The target is a HEAT repeat domain-containing protein from Cyanophyceae.

Target sequence: MSLGNLGDVRAKELLLQALESEETVMQQAAIAAIGEIRAVDAIDEILRFANSEDWLVRQRLAQALGNFNTEKSISALKFLAKDAQPQVREAALFSLNLIEQDN

Starting nanobody (VHH), numbered sequentially along the chain: QVQLQESGGGLVQPGGSLRLSCAASGSISNFDSLGWYRQDPGKGRELVALIVDDDVAFYAGSVKGRFTISRDNAKNTVYLEMSSLKPEDTAVYYCNAAREITLTSGIDFWGQGTQVTVSS

Backbone model:
């Protein structure tokens, strides 16, 4: 067995660098990709975006967290389910339902 | 059915501190979330602070670092410690408890509110 998936390690490093971008479009893409590859060890790095001033970033976070079944991701989703923006609330509730179905 | 009663509001100078309390008529350990909201006249309620699950706390960006939410399950009480208060913190503060946060929607319980006024 190789070092697991070497491409996944490099892709994760690039995604973490993208999270540091000042452009919220880049932040959204990185958050979405971290969710899609289920990079559970990157959850702490994306959780800070729960307080982003850009509600689209918060919505992407809510969607991405639905790909994880951890105490941290569920807690963050419960917070996002109380968001002032209805699109963020809807994404968070959908993600909580996805996690519930996997249990 | 739980009833929530806030206390501890009042008039305070900028830079001052207040501690809000929310006494519940029953156990608060059964709720998925416990929180504080605030509201200016003519505006919607704004989430200020929320405890979920194992006392994981979240804060609105405008109060982070200045406010601390906590609870005491033995006293069925939720607290909001407010420090470095600013005039924009002036609002009616409401305690909230939510039993379930799912698509099947739980019912939120609200207190009657307590006024906090930050003015010189």
């Amino acid at each position: 067995m190789s070092l697991g998936n070497l491409g996944d390690v490099r892709a994760k490093e690039l995604l973490l660098q993208a999270l540091e971008s000042e452009e919220t479009v880049m932040q959204q893409a990185a958050i979405a990709a971290i969710g899609e590859i289920r990079a559970v060890d990157a959850i702490d790095e994306i959780l800070r975006f729960a307080n982003s001033e850009d509600w689209l970033v918060r919505q992407r976070l809510a969607q991405a967290l639905g790909n994880f079944n951890t105490e941290k991701s569920i807690s963050a989703l419960k917070f996002l389910a109380k968001d002032a923006q209805p699109q963020v609330r809807e994404a968070a509730l959908f993600s909580l339902n996805l996690i519930e179905q996997d249990n | 059915q739980v009833q929530l009663q806030e206390s501890g509001g009042g008039l305070v100078q900028p830079g001052g501190s207040l501690r809000l309390s929310c006494a519940a008529s029953g156990s608060i350990s059964n709720f998925d979330s416990l929180g504080w909201y605030r509201q200016d006249p003519g505006k919607g309620r704004e989430l200020v602070a929320l405890i979920v699950d194992d006392d994981v706390a979240f804060y609105a960006g405008s109060v982070k670092g200045r406010f601390t939410i906590s609870r005491d399950n033995a006293k069925n009480t939720v607290y909001l410690e407010m420090s470095s208060l600013k005039p924009e913190d002036t609002a009616v503060y409401y305690c909230n408890a939510a039993r379930e946060i799912t698509l099947t929607s739980g019912i939120d319980f609200w207190g009657q509110g307590t006024q906090v006024t930050v003015s010189s």

All structures and binding effects here are model predictions, and experiments could show something different.

Round 1 substitutes D to E at position 53, in the binder's CDR2. D53 hydrogen bonds to the target's S75 and lies against K78, forming a salt bridge with it. Predicted affinity decreases sharply, and the variant has no reliable pose. Glutamate keeps the charge, so its extra methylene probably puts the carboxylate in the wrong place. The starting sequence remains the working design.

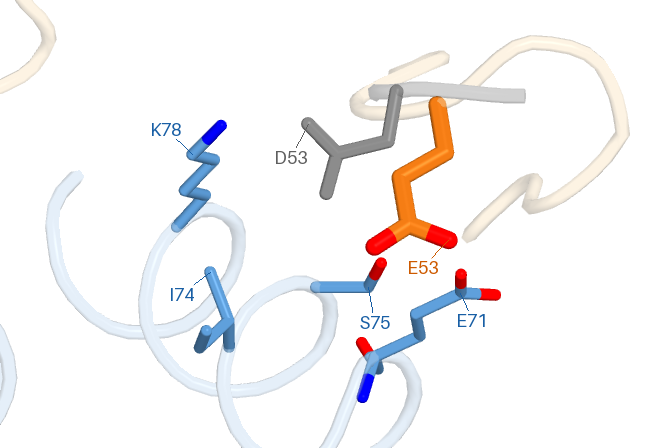
D to E at position 53, overlaid on the earlier pose near E71, S75 and K78, with the old side chain gray, the new one orange and target residues blue. Each close-up shows one of several predicted models, with close polar atoms joined by dashes; only those that persist from model to model count as bonds in the text.

Round 2 tries D to M at position 53, replacing the same partner of the target's S75 and K78. The variant underperforms in silico and is dropped. Its placement is uncertain, but methionine cannot form a salt bridge and is a poor hydrogen-bond partner, which may explain the loss.

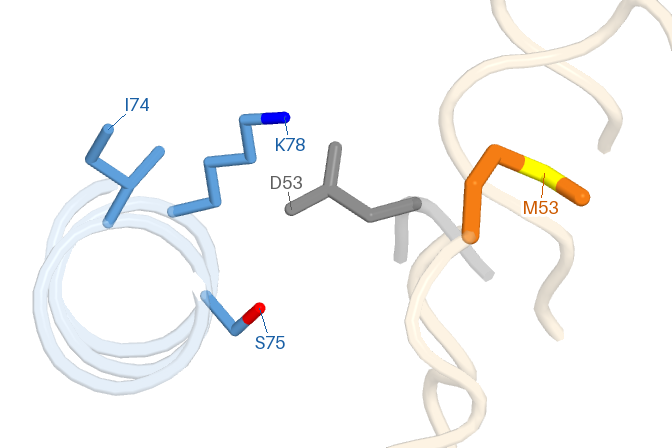
D to M at position 53, with the target's I74, S75 and K78.

In round 3 the substitution is F to V at position 58, where the CDR2 ring rests against the target's S75, A76 and F79. Predicted affinity decreases steeply, so F58 stays. No dependable pose emerges; valine is likely too small to cover this stretch of helix.

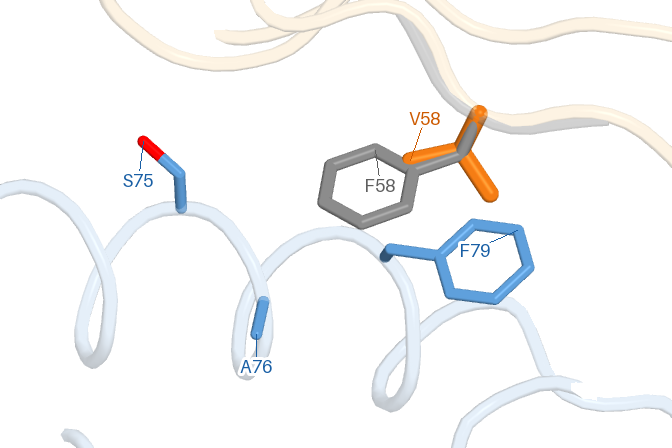
V in place of F58, overlaid on the earlier pose beside the target's S75, A76 and F79.

Round 4 changes L to F at position 103, a CDR3 residue in contact with the target's L93. Predicted affinity is about the same, and the working design keeps leucine. The ring touches the target's E100 instead, apparently trading one contact for another of similar value.

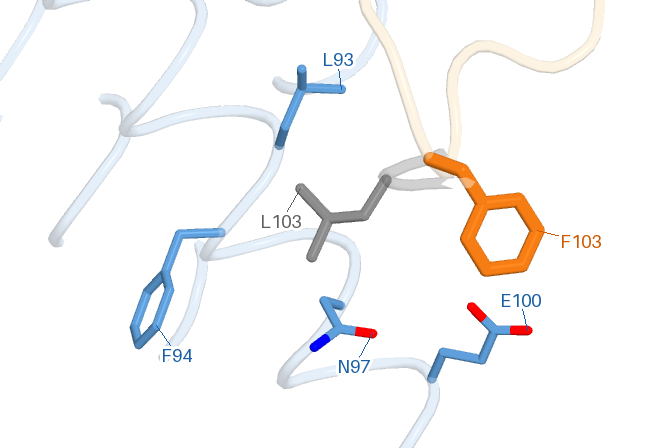
L to F at position 103, near the target's L93, F94, N97 and E100.

Round 5 makes the substitution D to S at position 53, again at the residue that engages the target's S75 and K78. It underperforms in silico and is set aside, with no clear pose. Serine is short and can hydrogen bond but has no charge. With the glutamate result, this suggests the site needs both aspartate's charge and its length.

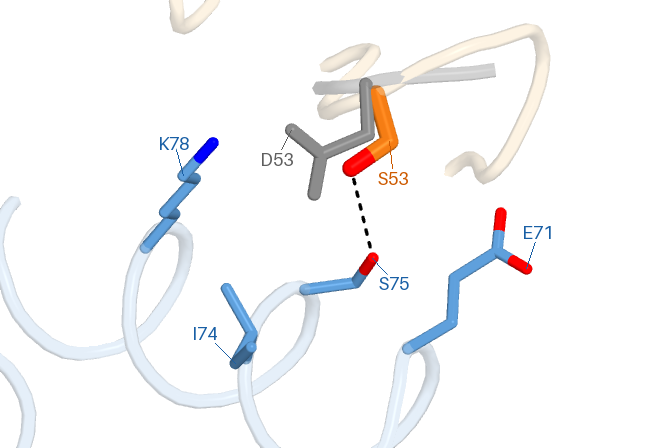
D to S at position 53, with the target's E71, S75 and K78.

Round 6 brings E to I at position 100 of the binder, a CDR3 residue with no consistent target contact. The variant outperforms in silico and becomes the working design. I100 nestles against the target's K78 and L96. Elsewhere, binder D32 gains a salt bridge to K78, binder L103 moves from L93 to F94, and binder I101 leaves K78. A hydrophobic side chain plausibly suits the leucine and the lysine's carbon stem better than a carboxylate does, though the rearrangement may contribute too.

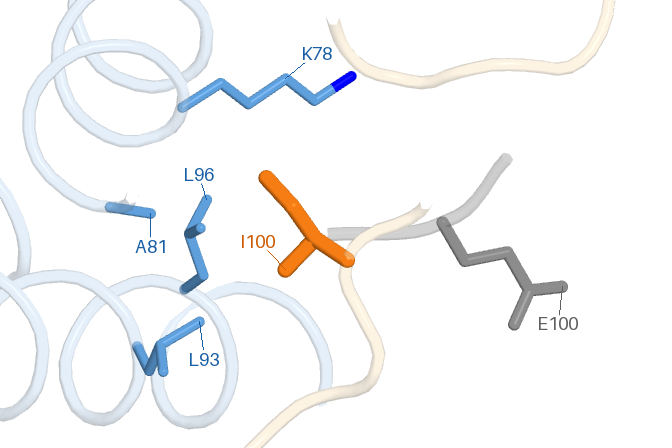
E to I at binder position 100, among the target's K78, A81, L93 and L96.

Round 7 tests F to P at position 58, whose ring now contacts the target's S75 and F79. Predicted affinity decreases heavily, and proline is rejected. The binder cannot be placed with confidence. Proline removes the aromatic surface and may also distort the strand.

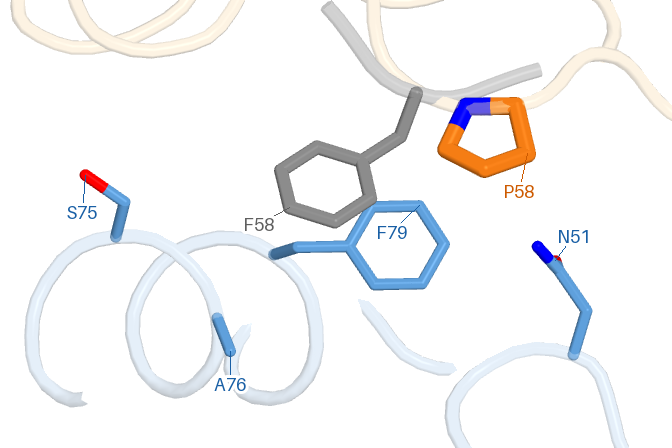
F to P at position 58, with the target's N51, S75, A76 and F79.

In round 8, the substitution is S to G at position 33, a CDR1 residue that only grazes the target's K82. The variant underperforms by a wide margin in silico, has no trustworthy pose and is discarded. So light a contact does not explain the loss; serine may help hold the loop's shape.

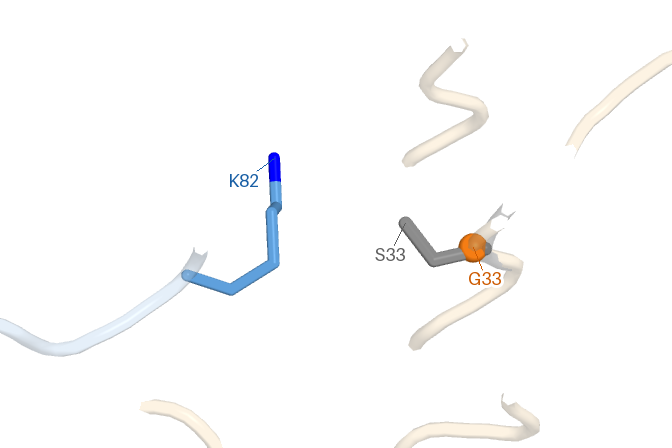
S to G at position 33, overlaid on the earlier pose near the target's K82.

Round 9 combines A to V at position 98 with I to V at position 101, both in CDR3. A98 brushes the target's K82, and I101 brushes L93. Predicted affinity decreases greatly, and neither is kept. With no settled pose and such faint original contacts, the cause is unclear and cannot be assigned to either substitution.

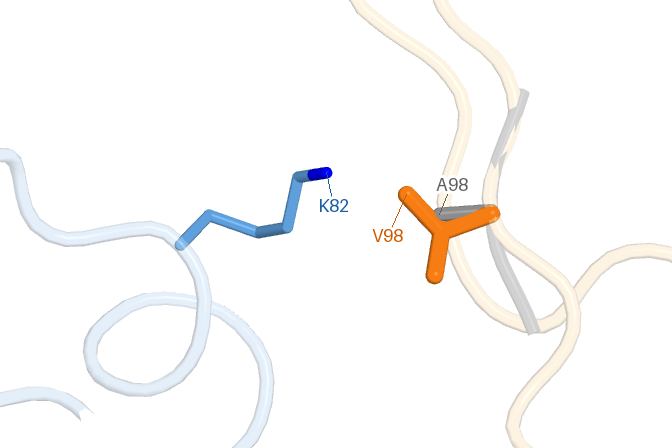
A to V at position 98, overlaid on the earlier pose near the target's K82.

Round 10 substitutes D to G at position 108, the CDR3 residue that forms a salt bridge with the target's K82. The variant falls far below the working design in silico and is dropped. Its pose is unresolved, but losing the countercharge to K82 is a likely cause, perhaps along with a looser backbone.

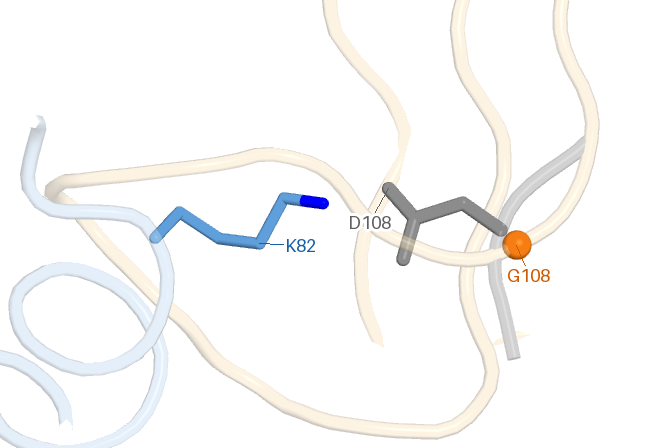
D to G at position 108, overlaid on the earlier pose with the target's K82.

Round 11 tries L to W at position 50, where the CDR2 leucine sits against the target's F79 and K82. A large decrease in predicted affinity follows, and L50 stays. The variant finds no convincing placement, possibly because the indole is too bulky for a space that leucine already fills.

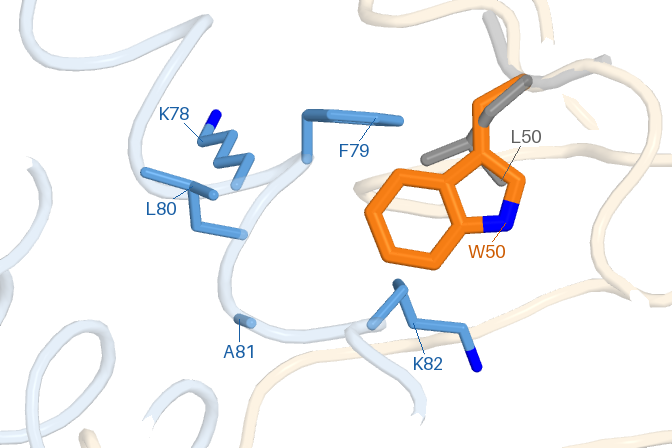
L to W at position 50, overlaid on the earlier pose along the target's K78 to K82.

In round 12 the substitution is A to F at position 98, where alanine makes only glancing contact with the target's K82. Predicted affinity increases, and F98 joins I100 in the working design. The ring lies against K82, and an aromatic face is a good partner for a lysine's long side chain, which probably accounts for the gain. Binder I100 shifts from K78 to L93, D32 loses its salt bridge to K78, and D53 keeps its own while no longer pressing against that lysine. Added size alone is therefore an unlikely explanation for the loss in round 9.

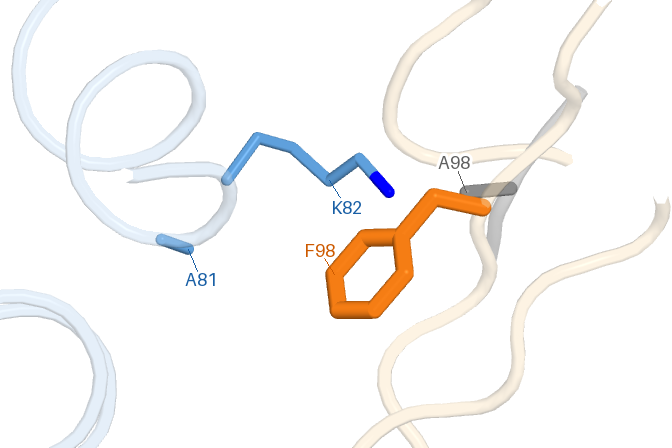
A to F at position 98, beside the target's A81 and K82.

Round 13 changes S to N at position 33, still only lightly touching the target's K82. The variant underperforms badly in silico and is not kept. N33 hydrogen bonds to the backbone of K78, and binder D32 regains its salt bridge. However, the binder loses the contacts of L47 with F79 and of F58 with S75, as well as a hydrogen bond from its N96 to K82. The new bonds seem to come at the cost of the wider fit. Since glycine also does poorly, serine may be the size that best supports this arrangement.

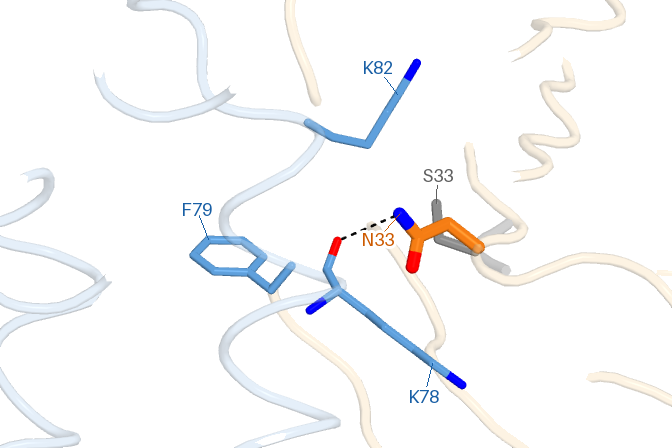
S to N at position 33, with the target's K78, F79 and K82.

Round 14 introduces V to Y at position 52, a CDR2 residue tucked against the target's S75 and K78. Predicted affinity decreases sharply, so the working design is unchanged. No reliable pose is found, and tyrosine probably needs more room than the helix leaves here.

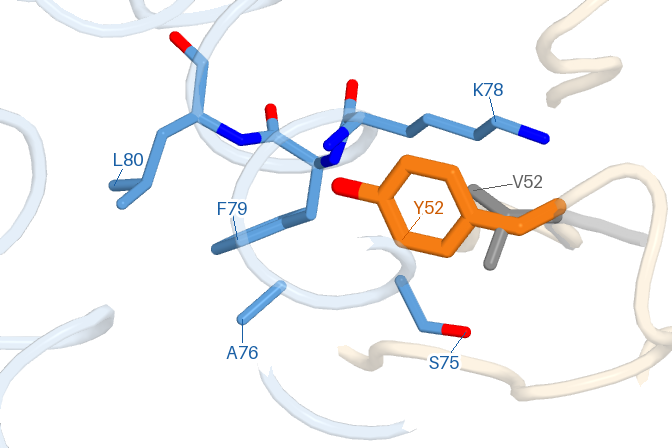
V to Y at position 52, overlaid on the earlier pose near the target's S75, K78 and F79.

Round 15 pairs D to A at position 53 with D to E at position 108. D53 bonds with the target's S75 and K78, while D108 pairs with K82. The variant underperforms severely in silico, lacks a clear pose and is discarded. Alanine removes a charge and glutamate moves one, so both lysine pairings may suffer, but their shares cannot be separated.

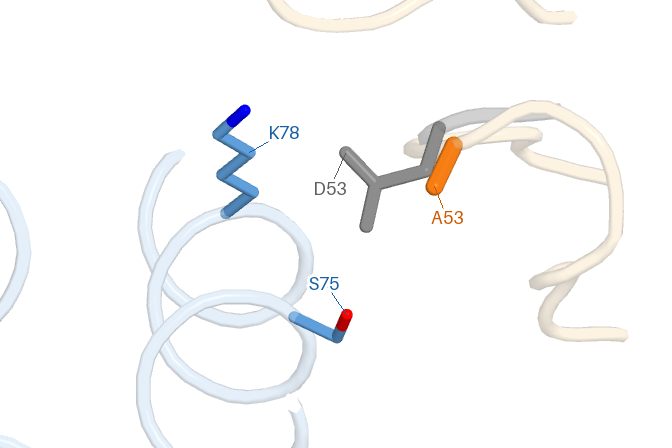
D to A at position 53, with the target's S75 and K78.

In round 16, the substitution is S to A at position 105, a CDR3 residue that skims the target's L93. Predicted affinity is essentially unchanged, and serine stays. Alanine makes the same faint contact, suggesting that the hydroxyl contributes little.

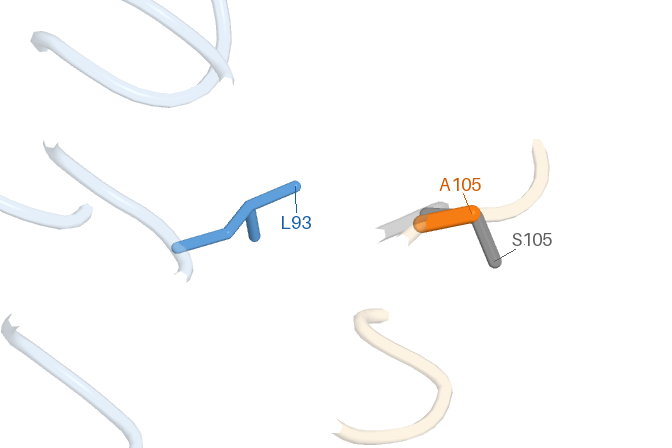
S to A at position 105, near the target's L93.

Round 17 tests F to S at position 58, the ring covering the target's S75 and F79. Predicted affinity decreases greatly, and the substitution is dropped. As with valine and proline, the pose is uncertain. These chemically different replacements all lack a broad aromatic surface, which is probably what the site needs.

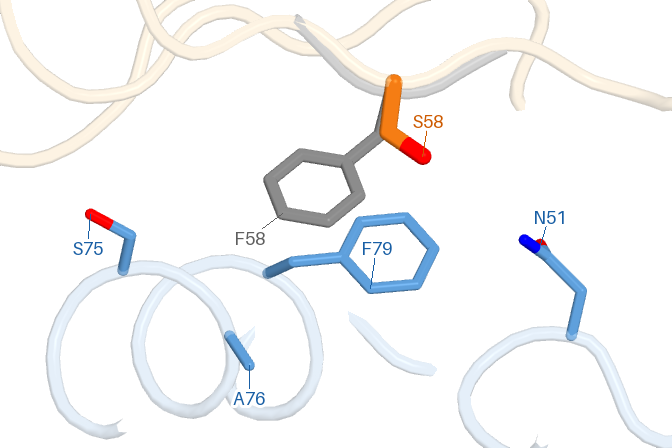
F to S at position 58, overlaid on the earlier pose with the target's N51, S75, A76 and F79.

Round 18 substitutes Y to R at position 59, a CDR2 residue in marginal contact with the target's N51. The variant underperforms heavily in silico, cannot be placed reliably and is set aside. The contacts do not explain this, though tyrosine may support the binder's own structure next to F58.

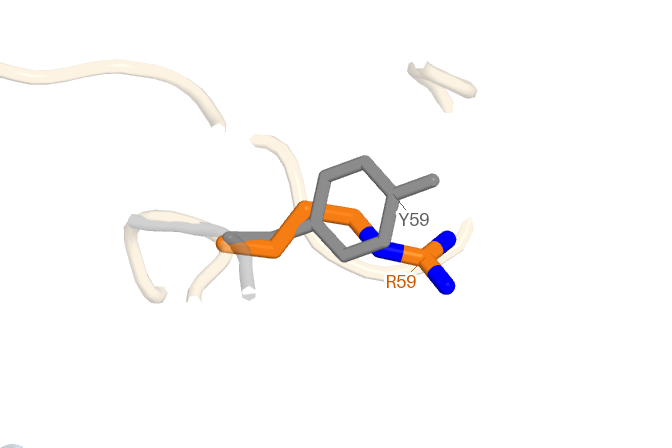
Y to R at position 59, overlaid on the earlier pose, with no target residue close enough to draw.

Round 19 combines V to T at position 52 with T to R at position 104. V52 contacts the target's S75 and K78, while T104, in CDR3, only grazes L93. The pair outperforms in silico, and both enter the working design. T52 keeps the S75 contact but lets go of K78, and R104 still only grazes L93. Binder D32 now lies against K78 and restores its salt bridge, while D53 loses its hydrogen bond to S75 and binder D54 comes near the like-charged E71 of the target. Threonine keeps valine's compact shape, and the renewed D32 pairing may outweigh the costs, but neither substitution can be credited alone.

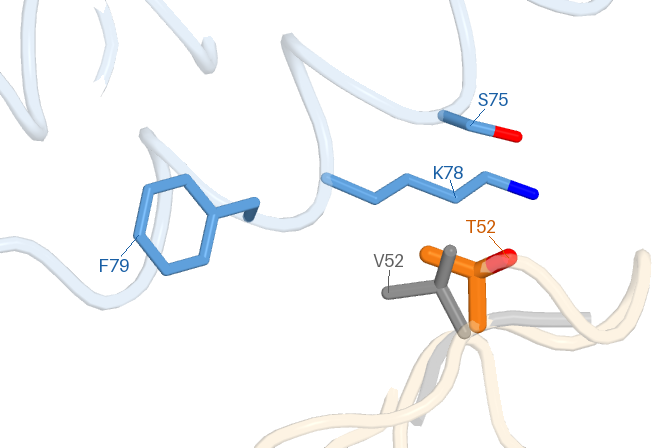
V to T at position 52, with the target's S75, K78 and F79.

The round 19 design is the best overall. It carries V to T at position 52, A to F at position 98, E to I at position 100 and T to R at position 104. Its predicted affinity is far above that of the start, and its modelled interface is moderately confident.

Final sequence: QVQLQESGGGLVQPGGSLRLSCAASGSISNFDSLGWYRQDPGKGRELVALITDDDVAFYAGSVKGRFTISRDNAKNTVYLEMSSLKPEDTAVYYCNAFRIITLRSGIDFWGQGTQVTVSS

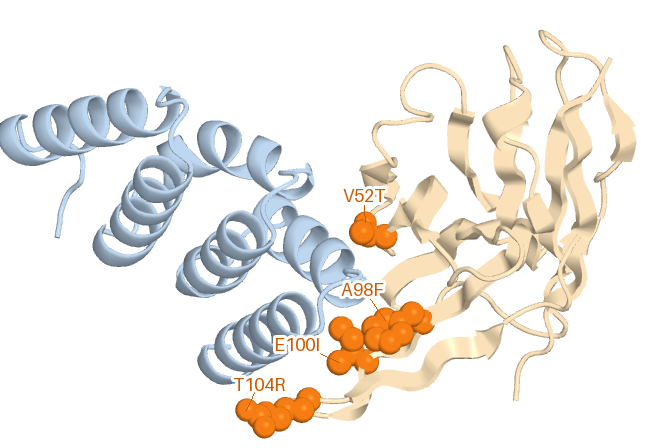
The final complex, with the target pale blue, the binder pale orange and the side chains that differ from the start as orange spheres.

The predictions favor a binder that covers the target's helical surface from S75 to K82 and supplies countercharges to its lysines. The target's F79 is met by binder L47, L50 and F58, with an aromatic ring strongly preferred at 58. K78 pairs with aspartates at binder positions 32 and 53. K82 takes a salt bridge from D108, a hydrogen bond from binder N96, and close contact from Y37, L50 and F98. Near S75, compact side chains at 52 and 56 fit, while a hydrophobic residue at binder position 100 reaches the target's L93. Positions 103 and 105 tolerate the conservative substitutions tried.

The predictions argue against shrinking F58, lengthening or neutralizing D53, removing the charge at 108, and putting large aromatics at 50 or 52. They also favor retaining S33 and Y59, whose light contacts understate how much predicted affinity is lost when they are replaced.